# An antibody Fv on the helical surface of Drosophila GH19277

The surface that this antibody Fv covers on the Drosophila protein GH19277 is built mostly from helices. Leucines and tyrosines lie among glutamines and acidic side chains, so a binder meets nonpolar patches and polar groups close together.

Target sequence: MSDPRIRYLKKLTNTVLFLLNRQQFHMHQIDVEQDRLKASINRSEANHKKLEHMNLIREYQLLLTECSSQLDKQQKKLYKYLEMHPDLEDVKLYQQADSDSKDSLSTA

Starting heavy and light variable domains: VH: QVQLVQSGAEVKKPGASVKVSCKAFGGTFTLAAIHWVRQAPGQGLEWVGWILFVNGITNYAQKFQGRVTMTRDTSISTAYMELSRLRSDDTAVYYCARSRILEPHLDIWGQGTMVTVSS VL: DIQMTQSPSSVSASVGDRVTIACRASESVSNNLNWYQQRPGKAPQLLIYAASSLQSGVPSRFSGSGSGTDFTLTINSLQPEDFATYYCQQDKYNLATFGGGTKLEIK

This is the structural model for those sequences.
Amino acid sequence: MSDPRIRYLKKLTNTVLFLLNRQQFHMHQIDVEQDRLKASINRSEANHKKLEHMNLIREYQLLLTECSSQLDKQQKKLYKYLEMHPDLEDVKLYQQADSDSKDSLSTA
Amino acid sequence: QVQLVQSGAEVKKPGASVKVSCKAFGGTFTLAAIHWVRQAPGQGLEWVGWILFVNGITNYAQKFQGRVTMTRDTSISTAYMELSRLRSDDTAVYYCARSRILEPHLDIWGQGTMVTVSS
Amino acid sequence: DIQMTQSPSSVSASVGDRVTIACRASESVSNNLNWYQQRPGKAPQLLIYAASSLQSGVPSRFSGSGSGTDFTLTINSLQPEDFATYYCQQDKYNLATFGGGTKLEIK
């Protein structure tokens, strides 16, 4: 299939899936560092160790916020495209992965 | 016309596992997340997690991490939720519900599957 | 985790009344707030999404308002079929957290 609308839909979908995976990853990074901070407090570790965990949590929260903003934007773009092309909603994108020359996520 | 139909009621003993199915009719769910939401008798709604149909990525509520596994079979448009090491407080109606990847609200719900865990 | 608090837990009202139900989030969820109706013995049904958008097929007597942390579902001119439990649910970060529910009883 060489329908340019299907190619573009795959690009939008892959961008959304990539950002969703990044969002989940940053949420996991925060959870891990929060657990490490709890353990550091329970062990009465030095203040610089606790501060390291707190700084990482802050960094990952900023990444999560940026990623979530980008994800919201791309989800809305995908939704608007499907509204304009309702015949595409039933396309089985997971069966068409091999029709692309390469992963379109590199263009996001 | 789009519907989610769930497997029948289950009775299990503590320590066992249960696997509930959710079959989609009247369309494809390629760009859908299938959520699982449970409701204990007389209680409110509790989110268990979701699975994306397109690639099988899952996200589970923290409470269920390590006990729940969500899978899907794209060839028969069916999602599954398996809950292991059952306890009596897992007794609930388990709903599947759909959100689109674009709109994370739950616009289509299955009829529910009663899971009873009793010794 | 974002906590969702609904109030009141139950309310009694007469046909024709205006009823409001409140939902508060522990942190801002922007407009990522949905409302569901659950009639006894039935699965929940979506009423309102994105804080104020009415789902297709839902009567216009239902409306939603609010943003950030404070949200309200309003039912104007209550009908007998509106006897049900109502849940708010946030969907920020593609997660889901439900409020505790509000049972609406018709006098």

Every structure and binding outcome described here comes from computational prediction, and none has been measured. Residues are numbered sequentially along each chain, without an antibody numbering scheme. Each mutant is made from the current lead, the best design so far, and is compared with it.

## The first two heavy loops and the third light loop

The first mutant combines heavy threonine 30 to leucine with heavy tryptophan 50 to methionine. In the starting design, heavy Thr30 in CDR-H1 hydrogen-bonds to the backbone of target Val91 and rests against Lys92, Leu93 and Tyr94. Heavy Trp50 in CDR-H2 only grazes target Leu20 and Gln24.

The predicted result is a large loss of binding, and the pair is set aside. No reliable pose emerges. Leucine lacks threonine's hydrogen-bonding hydroxyl, and methionine cannot fill the space of an indole ring, so either mutation could be responsible.

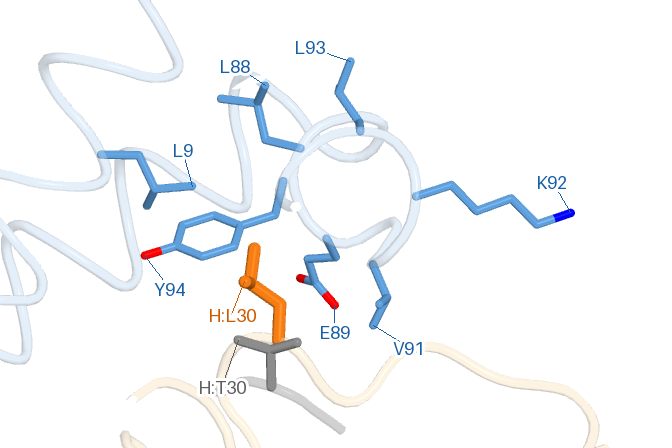
Heavy threonine 30 to leucine near target Val91, Lys92, Leu93 and Tyr94, with the old side chain in gray, the new one in orange and target residues in blue. In every panel, a dashed line is a polar contact in that particular model; a bond that most other predictions lack is treated as absent in the text.

Heavy asparagine 55 to leucine alters a CDR-H2 residue at the fringe of target Leu17. In the model, this mutation appears to compromise binding, and the asparagine stays. The mutant cannot be placed with confidence, so its contacts offer no explanation. A nearby target leucine is evidently not enough to make a nonpolar replacement useful.

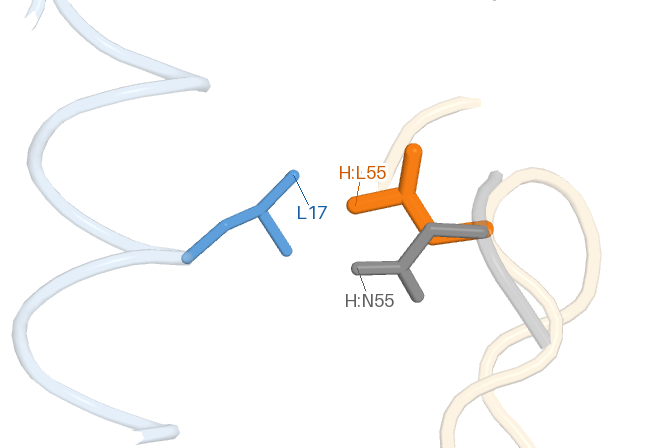
Heavy asparagine 55 to leucine beside target Leu17, with the mutant laid onto the earlier design's pose.

Light tyrosine 93 to proline replaces a CDR-L3 ring that lies against target Gln23. Predicted affinity moves downward, and the current lead is unchanged. The bound arrangement is uncertain. Proline both removes a broad aromatic surface and restricts the backbone, and either effect could unsettle this loop.

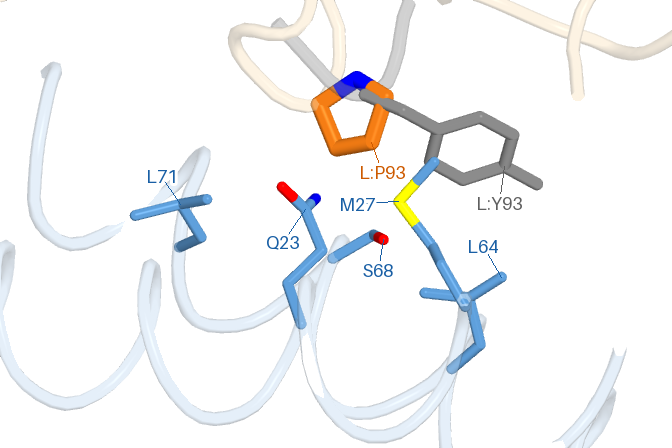
Light tyrosine 93 to proline, with target Gln23, Met27, Leu64 and Ser68.

Heavy valine 54 to leucine lengthens a CDR-H2 side chain that touches target Leu17 and Tyr94. The computed verdict is weakened binding, so valine is retained. There is no dependable pose to inspect. Both residues are nonpolar, which suggests a problem of shape, since leucine branches farther from the backbone than valine does.

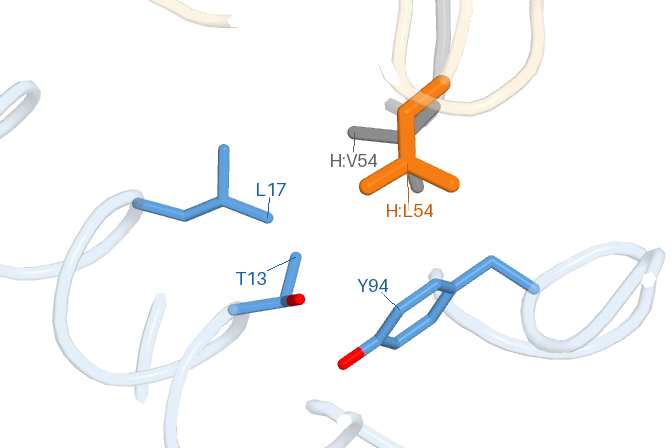
Heavy valine 54 to leucine among target Thr13, Leu17 and Tyr94.

Light asparagine 94 to serine shortens a CDR-L3 residue in contact with target Leu20. This mutant is expected to fall far short of the current lead in binding, and it is dropped. Its position on the target is unresolved. Serine remains polar, so the reach or hydrogen-bonding geometry of the amide may be what matters.

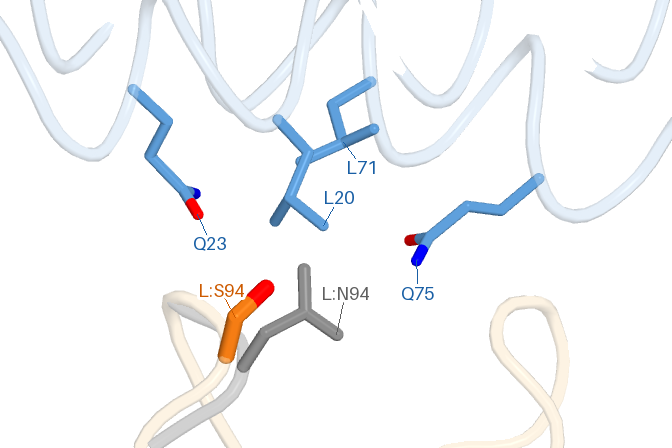
Light asparagine 94 to serine, laid onto the earlier design's pose, with target Leu20, Gln23, Leu71 and Gln75.

## The third heavy loop and the CDR-H1 edge

The next mutant pairs heavy threonine 28 to methionine with heavy isoleucine 101 to proline. Heavy Thr28 in CDR-H1 hydrogen-bonds to the backbone of target Asp90 and touches both that residue and Lys92. Heavy Ile101 in CDR-H3 makes only glancing contact with target Val16, Leu17 and Leu78.

The calculation returns a loss of binding, and neither mutation is kept. No trustworthy pose is available. A missing hydroxyl in one loop and a constrained backbone in the other are both plausible causes.

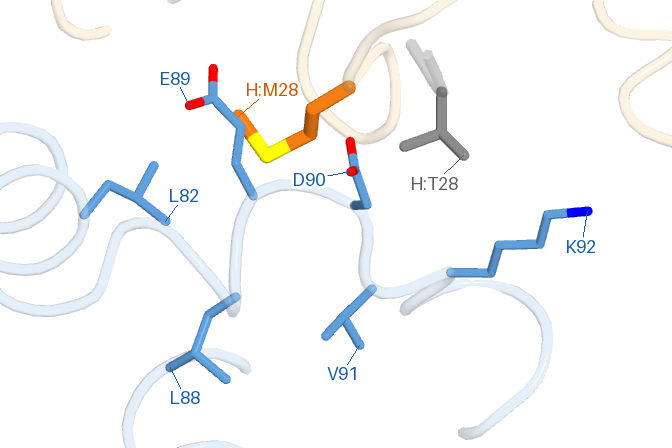
Heavy threonine 28 to methionine, laid onto the earlier design's pose, near target Asp90, Val91 and Lys92.

Heavy isoleucine 101 to leucine changes that same loosely engaged CDR-H3 residue, this time alone. The mutation appears to boost predicted binding, and the mutant becomes the current lead.

Heavy Leu101 settles against target Val16 and Leu17, and its backbone forms a hydrogen bond to target Tyr79. Elsewhere, heavy Leu31 loses its packing with target Leu82, heavy Leu52 loosens from target Leu20, and the heavy Thr58 backbone gives up a hydrogen bond to target Gln24. Leucine and isoleucine are isomers, so the likely advantage is a branch placed to fit the nonpolar helix face, enough to outweigh those losses.

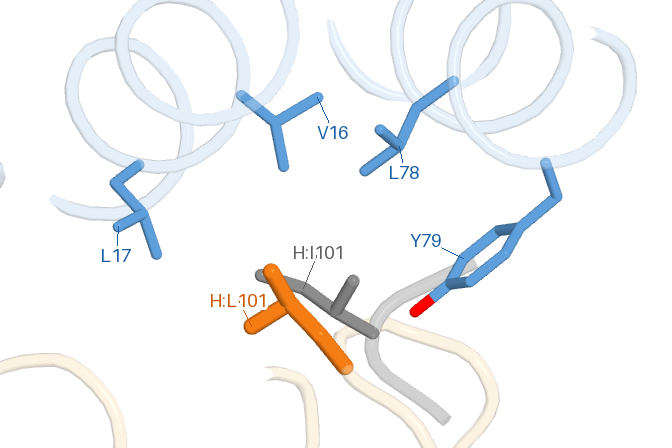
Heavy isoleucine 101 to leucine, with target Val16, Leu17, Leu78 and Tyr79.

Heavy leucine 102 to threonine puts a smaller, partly polar residue at the adjacent position. In the current lead, heavy Leu102 contacts target Val16, Leu20, Leu71 and Gln75. Modelled affinity moves upward, and the mutation is carried forward.

The pose shifts, bringing heavy Thr102 against target Leu78 and Tyr79. The backbone hydrogen bond of heavy Leu101 switches from target Tyr79 to Gln75, and heavy Leu31 regains target Leu82. One reading is that leucine, despite its extensive local packing, holds the whole Fv in a less favorable position.

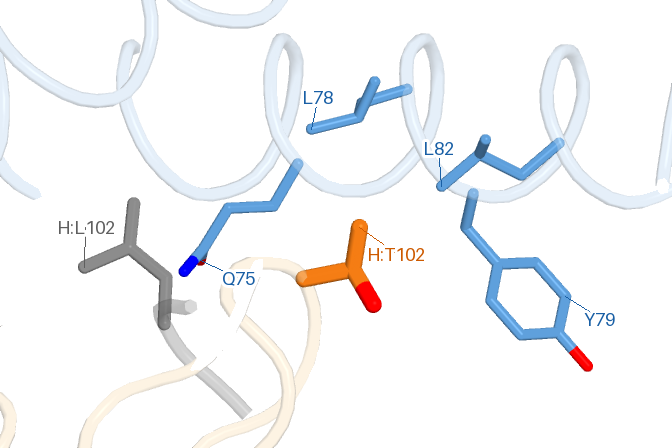
Heavy leucine 102 to threonine, with the old binder laid onto the new pose beside target Gln75, Leu78, Tyr79 and Leu82.

## The leucine patch and the light-chain flank

Heavy leucine 31 to glutamine comes together with heavy leucine 52 to tyrosine. Heavy Leu31 in CDR-H1 leans on target Leu82, while heavy Leu52 in CDR-H2 just brushes target Leu17 and Leu20. Predicted binding is about unchanged, and the current lead stands.

Heavy Gln31 keeps the contact with target Leu82 and adds a hydrogen bond to Thr13. Heavy Tyr52 covers target Leu17 and Leu20, and heavy Thr28 picks up target Lys92. However, heavy Leu101 loses target Val16, and light Asn94 loses a hydrogen bond to target Gln23. The gains and losses may simply cancel.

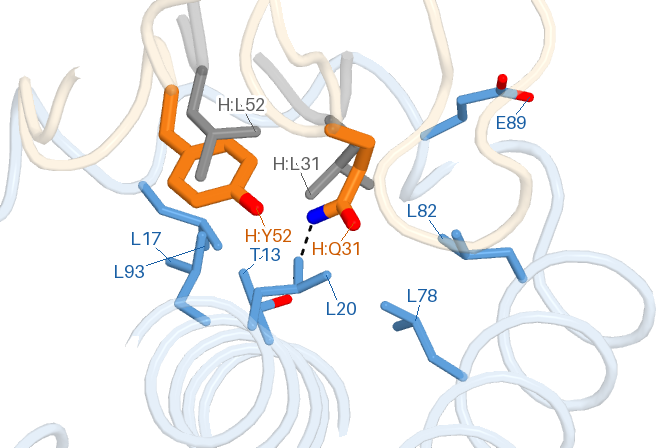
Heavy leucine 31 to glutamine and heavy leucine 52 to tyrosine, with target Thr13, Leu17, Leu20 and Leu82.

Another mutant joins heavy leucine 52 to isoleucine with light asparagine 32 to lysine. Heavy Leu52 sits at the margin of target Leu17 and Leu20, and light Asn32 in CDR-L1 has no persistent target contact. The mutant is expected to surpass the current lead in binding, and both mutations are kept.

Heavy Ile52 now presses against target Leu17, and light Lys32 forms a salt bridge with target Asp72, although heavy Leu101 loses target Val16. Lysine offers length and a positive charge that asparagine lacks, while isoleucine rearranges the same nonpolar bulk. Either or both could account for the gain.

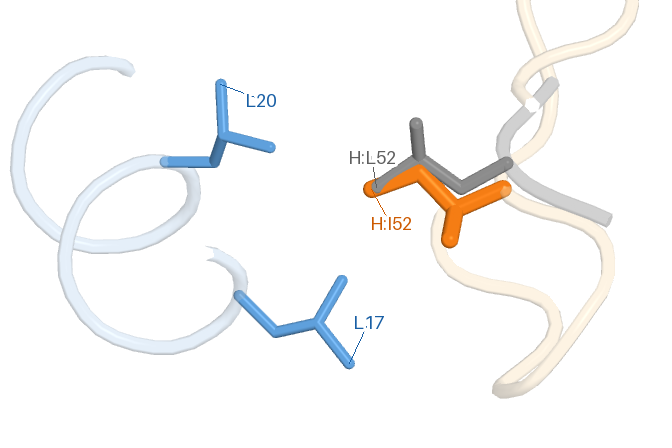
Heavy leucine 52 to isoleucine beside target Leu17 and Leu20.

Heavy valine 54 to isoleucine is paired with light tyrosine 93 to phenylalanine. In the current lead, heavy Val54 touches target Leu17, and light Tyr93 lies across target Gln23, Met27, Leu64 and Ser68. The computed result is approximate parity in binding, so the pair is not adopted.

Heavy Ile54 reaches target Leu93 as well as Leu17, and light Phe93 keeps the tyrosine's partners. This suggests that the ring does the packing with little help from its hydroxyl. Isoleucine shares valine's branching next to the backbone, which may be why it seems tolerated where leucine, in an earlier background, is not.

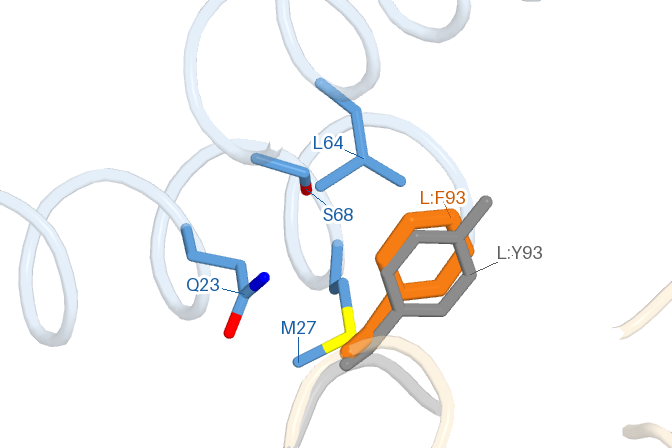
Light tyrosine 93 to phenylalanine against target Gln23, Met27, Leu64 and Ser68.

## The third loops around target Gln75, Tyr79 and Glu89

Heavy arginine 100 to leucine replaces the CDR-H3 residue that forms a salt bridge with target Glu89. The mutation appears to weaken predicted binding, and arginine remains. Heavy Leu100 finds no lasting contact with the target. The loss probably reflects the missing charge pair, since a shorter hydrocarbon side chain has little to offer a carboxylate.

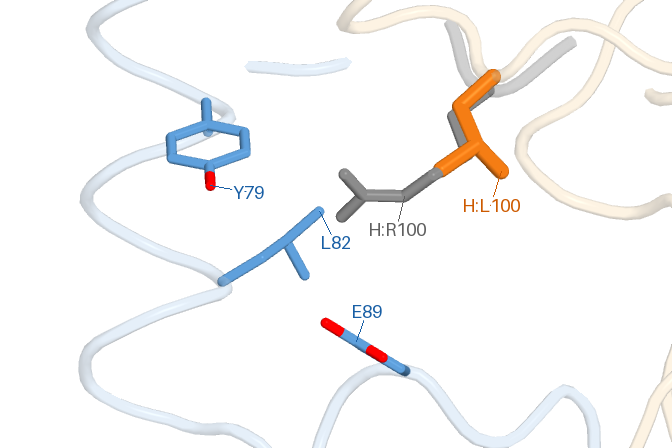
Heavy arginine 100 to leucine, with target Tyr79, Leu82 and Glu89.

Heavy glutamate 103 to isoleucine is combined with light tyrosine 93 to phenylalanine. Heavy Glu103 in CDR-H3 rests on target Tyr79, and light Tyr93 spans target Gln23, Met27, Leu64 and Ser68. Computed affinity falls, leaving the current lead in place.

Both new residues keep the old partners, so the contacts do not explain the result. Because light Phe93 also occurs in a neutral mutant, suspicion leans toward heavy Ile103, but neither mutation is examined alone.

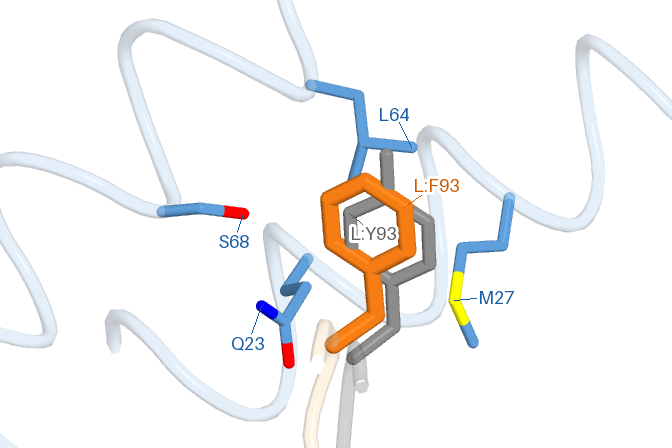
Light tyrosine 93 to phenylalanine, with target Gln23, Met27, Leu64 and Ser68 alongside.

Heavy threonine 102 to glutamine lengthens the polar residue lying against target Leu78 and Tyr79. The prediction is essentially unchanged binding, and threonine stays. Heavy Gln102 holds the same partners, while heavy Val54 gains contact with target Leu93 and light Asn94 gains a hydrogen bond to target Gln75. The position seems to accept polar side chains of different lengths, and the added contacts bring no clear benefit.

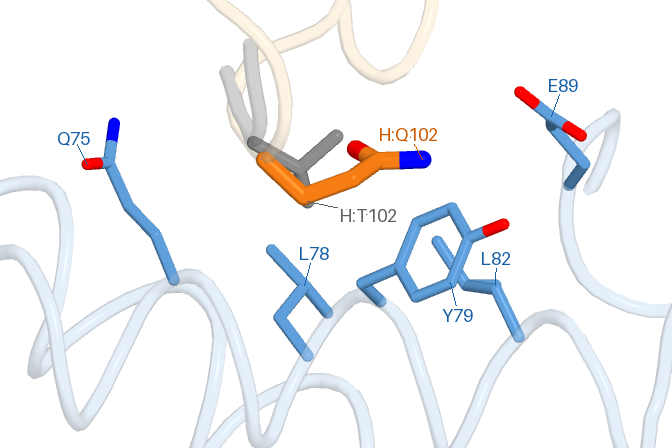
Heavy threonine 102 to glutamine near target Gln75, Leu78, Tyr79 and Leu82.

Heavy threonine 102 to leucine puts the starting residue back at this contact with target Leu78 and Tyr79. The mutant is expected to bind far less well than the current lead, and it is not kept.

The pose shifts again. Heavy Leu102 returns to target Val16, Leu20, Leu71 and Gln75, with a backbone hydrogen bond to Gln75. The heavy Leu101 backbone switches from target Gln75 back to Tyr79, and heavy Phe53 meets target Tyr94. Together with the threonine and glutamine results, this supports the idea that leucine draws the loop toward a nonpolar patch at the expense of the overall fit.

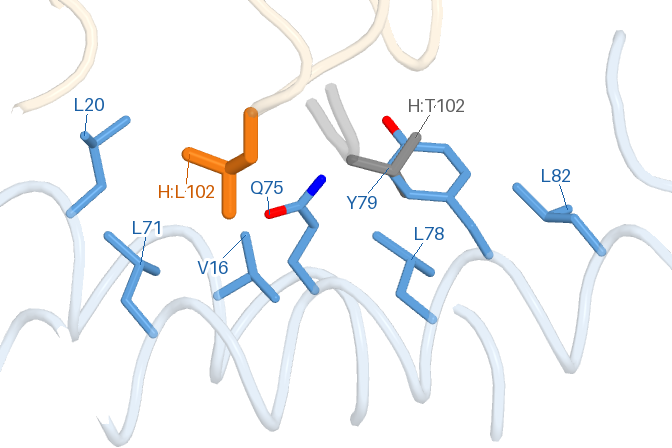
Heavy threonine 102 to leucine, with target Val16, Leu20, Leu71, Gln75, Leu78 and Tyr79.

## Both chains along the helix bearing target Leu17 and Gln23

Heavy leucine 101 to glutamine is paired with light tyrosine 93 to leucine. Heavy Leu101 contacts target Leu17 and hydrogen-bonds through its backbone to target Gln75, while light Tyr93 covers target Gln23, Met27, Leu64 and Ser68.

The modelled outcome is a large loss of binding, and the current lead is retained. No convincing pose is found. Placing an amide against a target leucine could be costly, as could exchanging a flat ring for a smaller branched group, but the two effects cannot be separated.

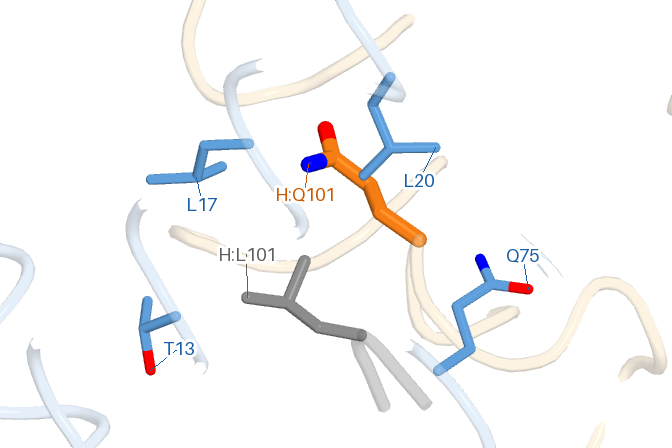
Heavy leucine 101 to glutamine among target Thr13, Leu17, Leu20 and Gln75.

Heavy valine 54 to arginine is combined with light asparagine 94 to leucine. Heavy Val54 touches target Leu17, and light Asn94 rests on target Leu20 while hydrogen-bonding to Gln23. In the prediction, the pair appears to compromise binding severely, and neither mutation is carried forward.

Heavy Arg54 leaves target Leu17 for Thr13 and Tyr94 and hydrogen-bonds to target Asn14. Light Leu94 keeps target Leu20 but loses the bond to Gln23. Target Gln24 exchanges its hydrogen bond with the heavy Thr58 backbone for bonds with heavy Asn59 and the light Tyr93 backbone. The new interactions apparently fail to replace the old ones, though the loss cannot be assigned to either mutation alone.

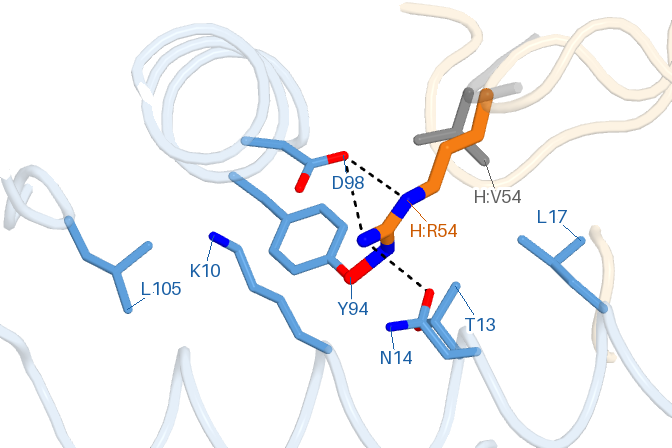
Heavy valine 54 to arginine, with target Thr13, Asn14, Leu17 and Tyr94.

## The interface as a whole

The best design of the series carries heavy leucine 52 to isoleucine, heavy isoleucine 101 to leucine, heavy leucine 102 to threonine and light asparagine 32 to lysine. It is predicted to bind far better than the starting design, and its interface is modelled with confidence.

Its sequences are: VH: QVQLVQSGAEVKKPGASVKVSCKAFGGTFTLAAIHWVRQAPGQGLEWVGWIIFVNGITNYAQKFQGRVTMTRDTSISTAYMELSRLRSDDTAVYYCARSRLTEPHLDIWGQGTMVTVSS VL: DIQMTQSPSSVSASVGDRVTIACRASESVSNKLNWYQQRPGKAPQLLIYAASSLQSGVPSRFSGSGSGTDFTLTINSLQPEDFATYYCQQDKYNLATFGGGTKLEIK

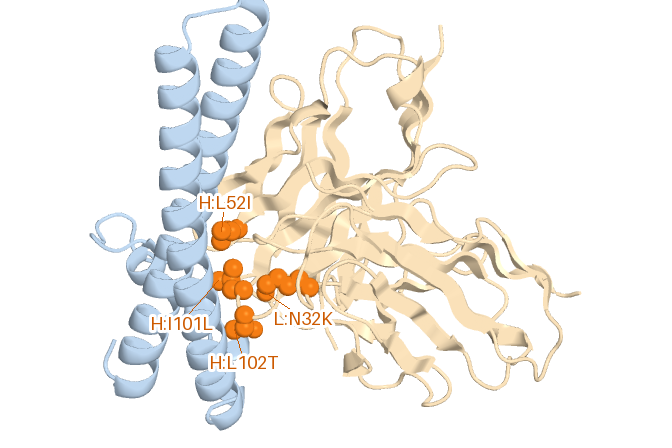
The whole final complex, with the target in pale blue, the binder in pale orange and the side chains that differ from the start as orange spheres.

The predictions favor closely fitted aliphatic side chains around target Leu17, supplied by heavy Ile52, Val54 and Leu101. They also favor a polar residue, threonine or glutamine, at heavy position 102 against target Leu78 and Tyr79, in the pose where the heavy Leu101 backbone bonds to target Gln75. Positive side chains suit the acidic sites: heavy Arg100 pairs with target Glu89, and light Lys32 with target Asp72, although only the arginine's contribution is isolated.

In CDR-L3, the favored arrangement is an aromatic ring at light position 93, over target Gln23, Met27, Leu64 and Ser68, and asparagine at light position 94, beside target Leu20 and Gln23. Supporting contacts include heavy Leu31 with target Thr13 and Leu82, heavy Glu103 with target Tyr79, and heavy Thr58 and Asn59 with target Gln24.

The predictions argue against leucine at heavy positions 54, 55, 100 and especially 102, against proline at light 93, and against serine at light 94. Mutations seen only in losing pairs deserve caution, though their individual effects are unknown. On this surface, the models favor matching shape and charge, with the overall pose in view, over simply adding nonpolar bulk or more contacts.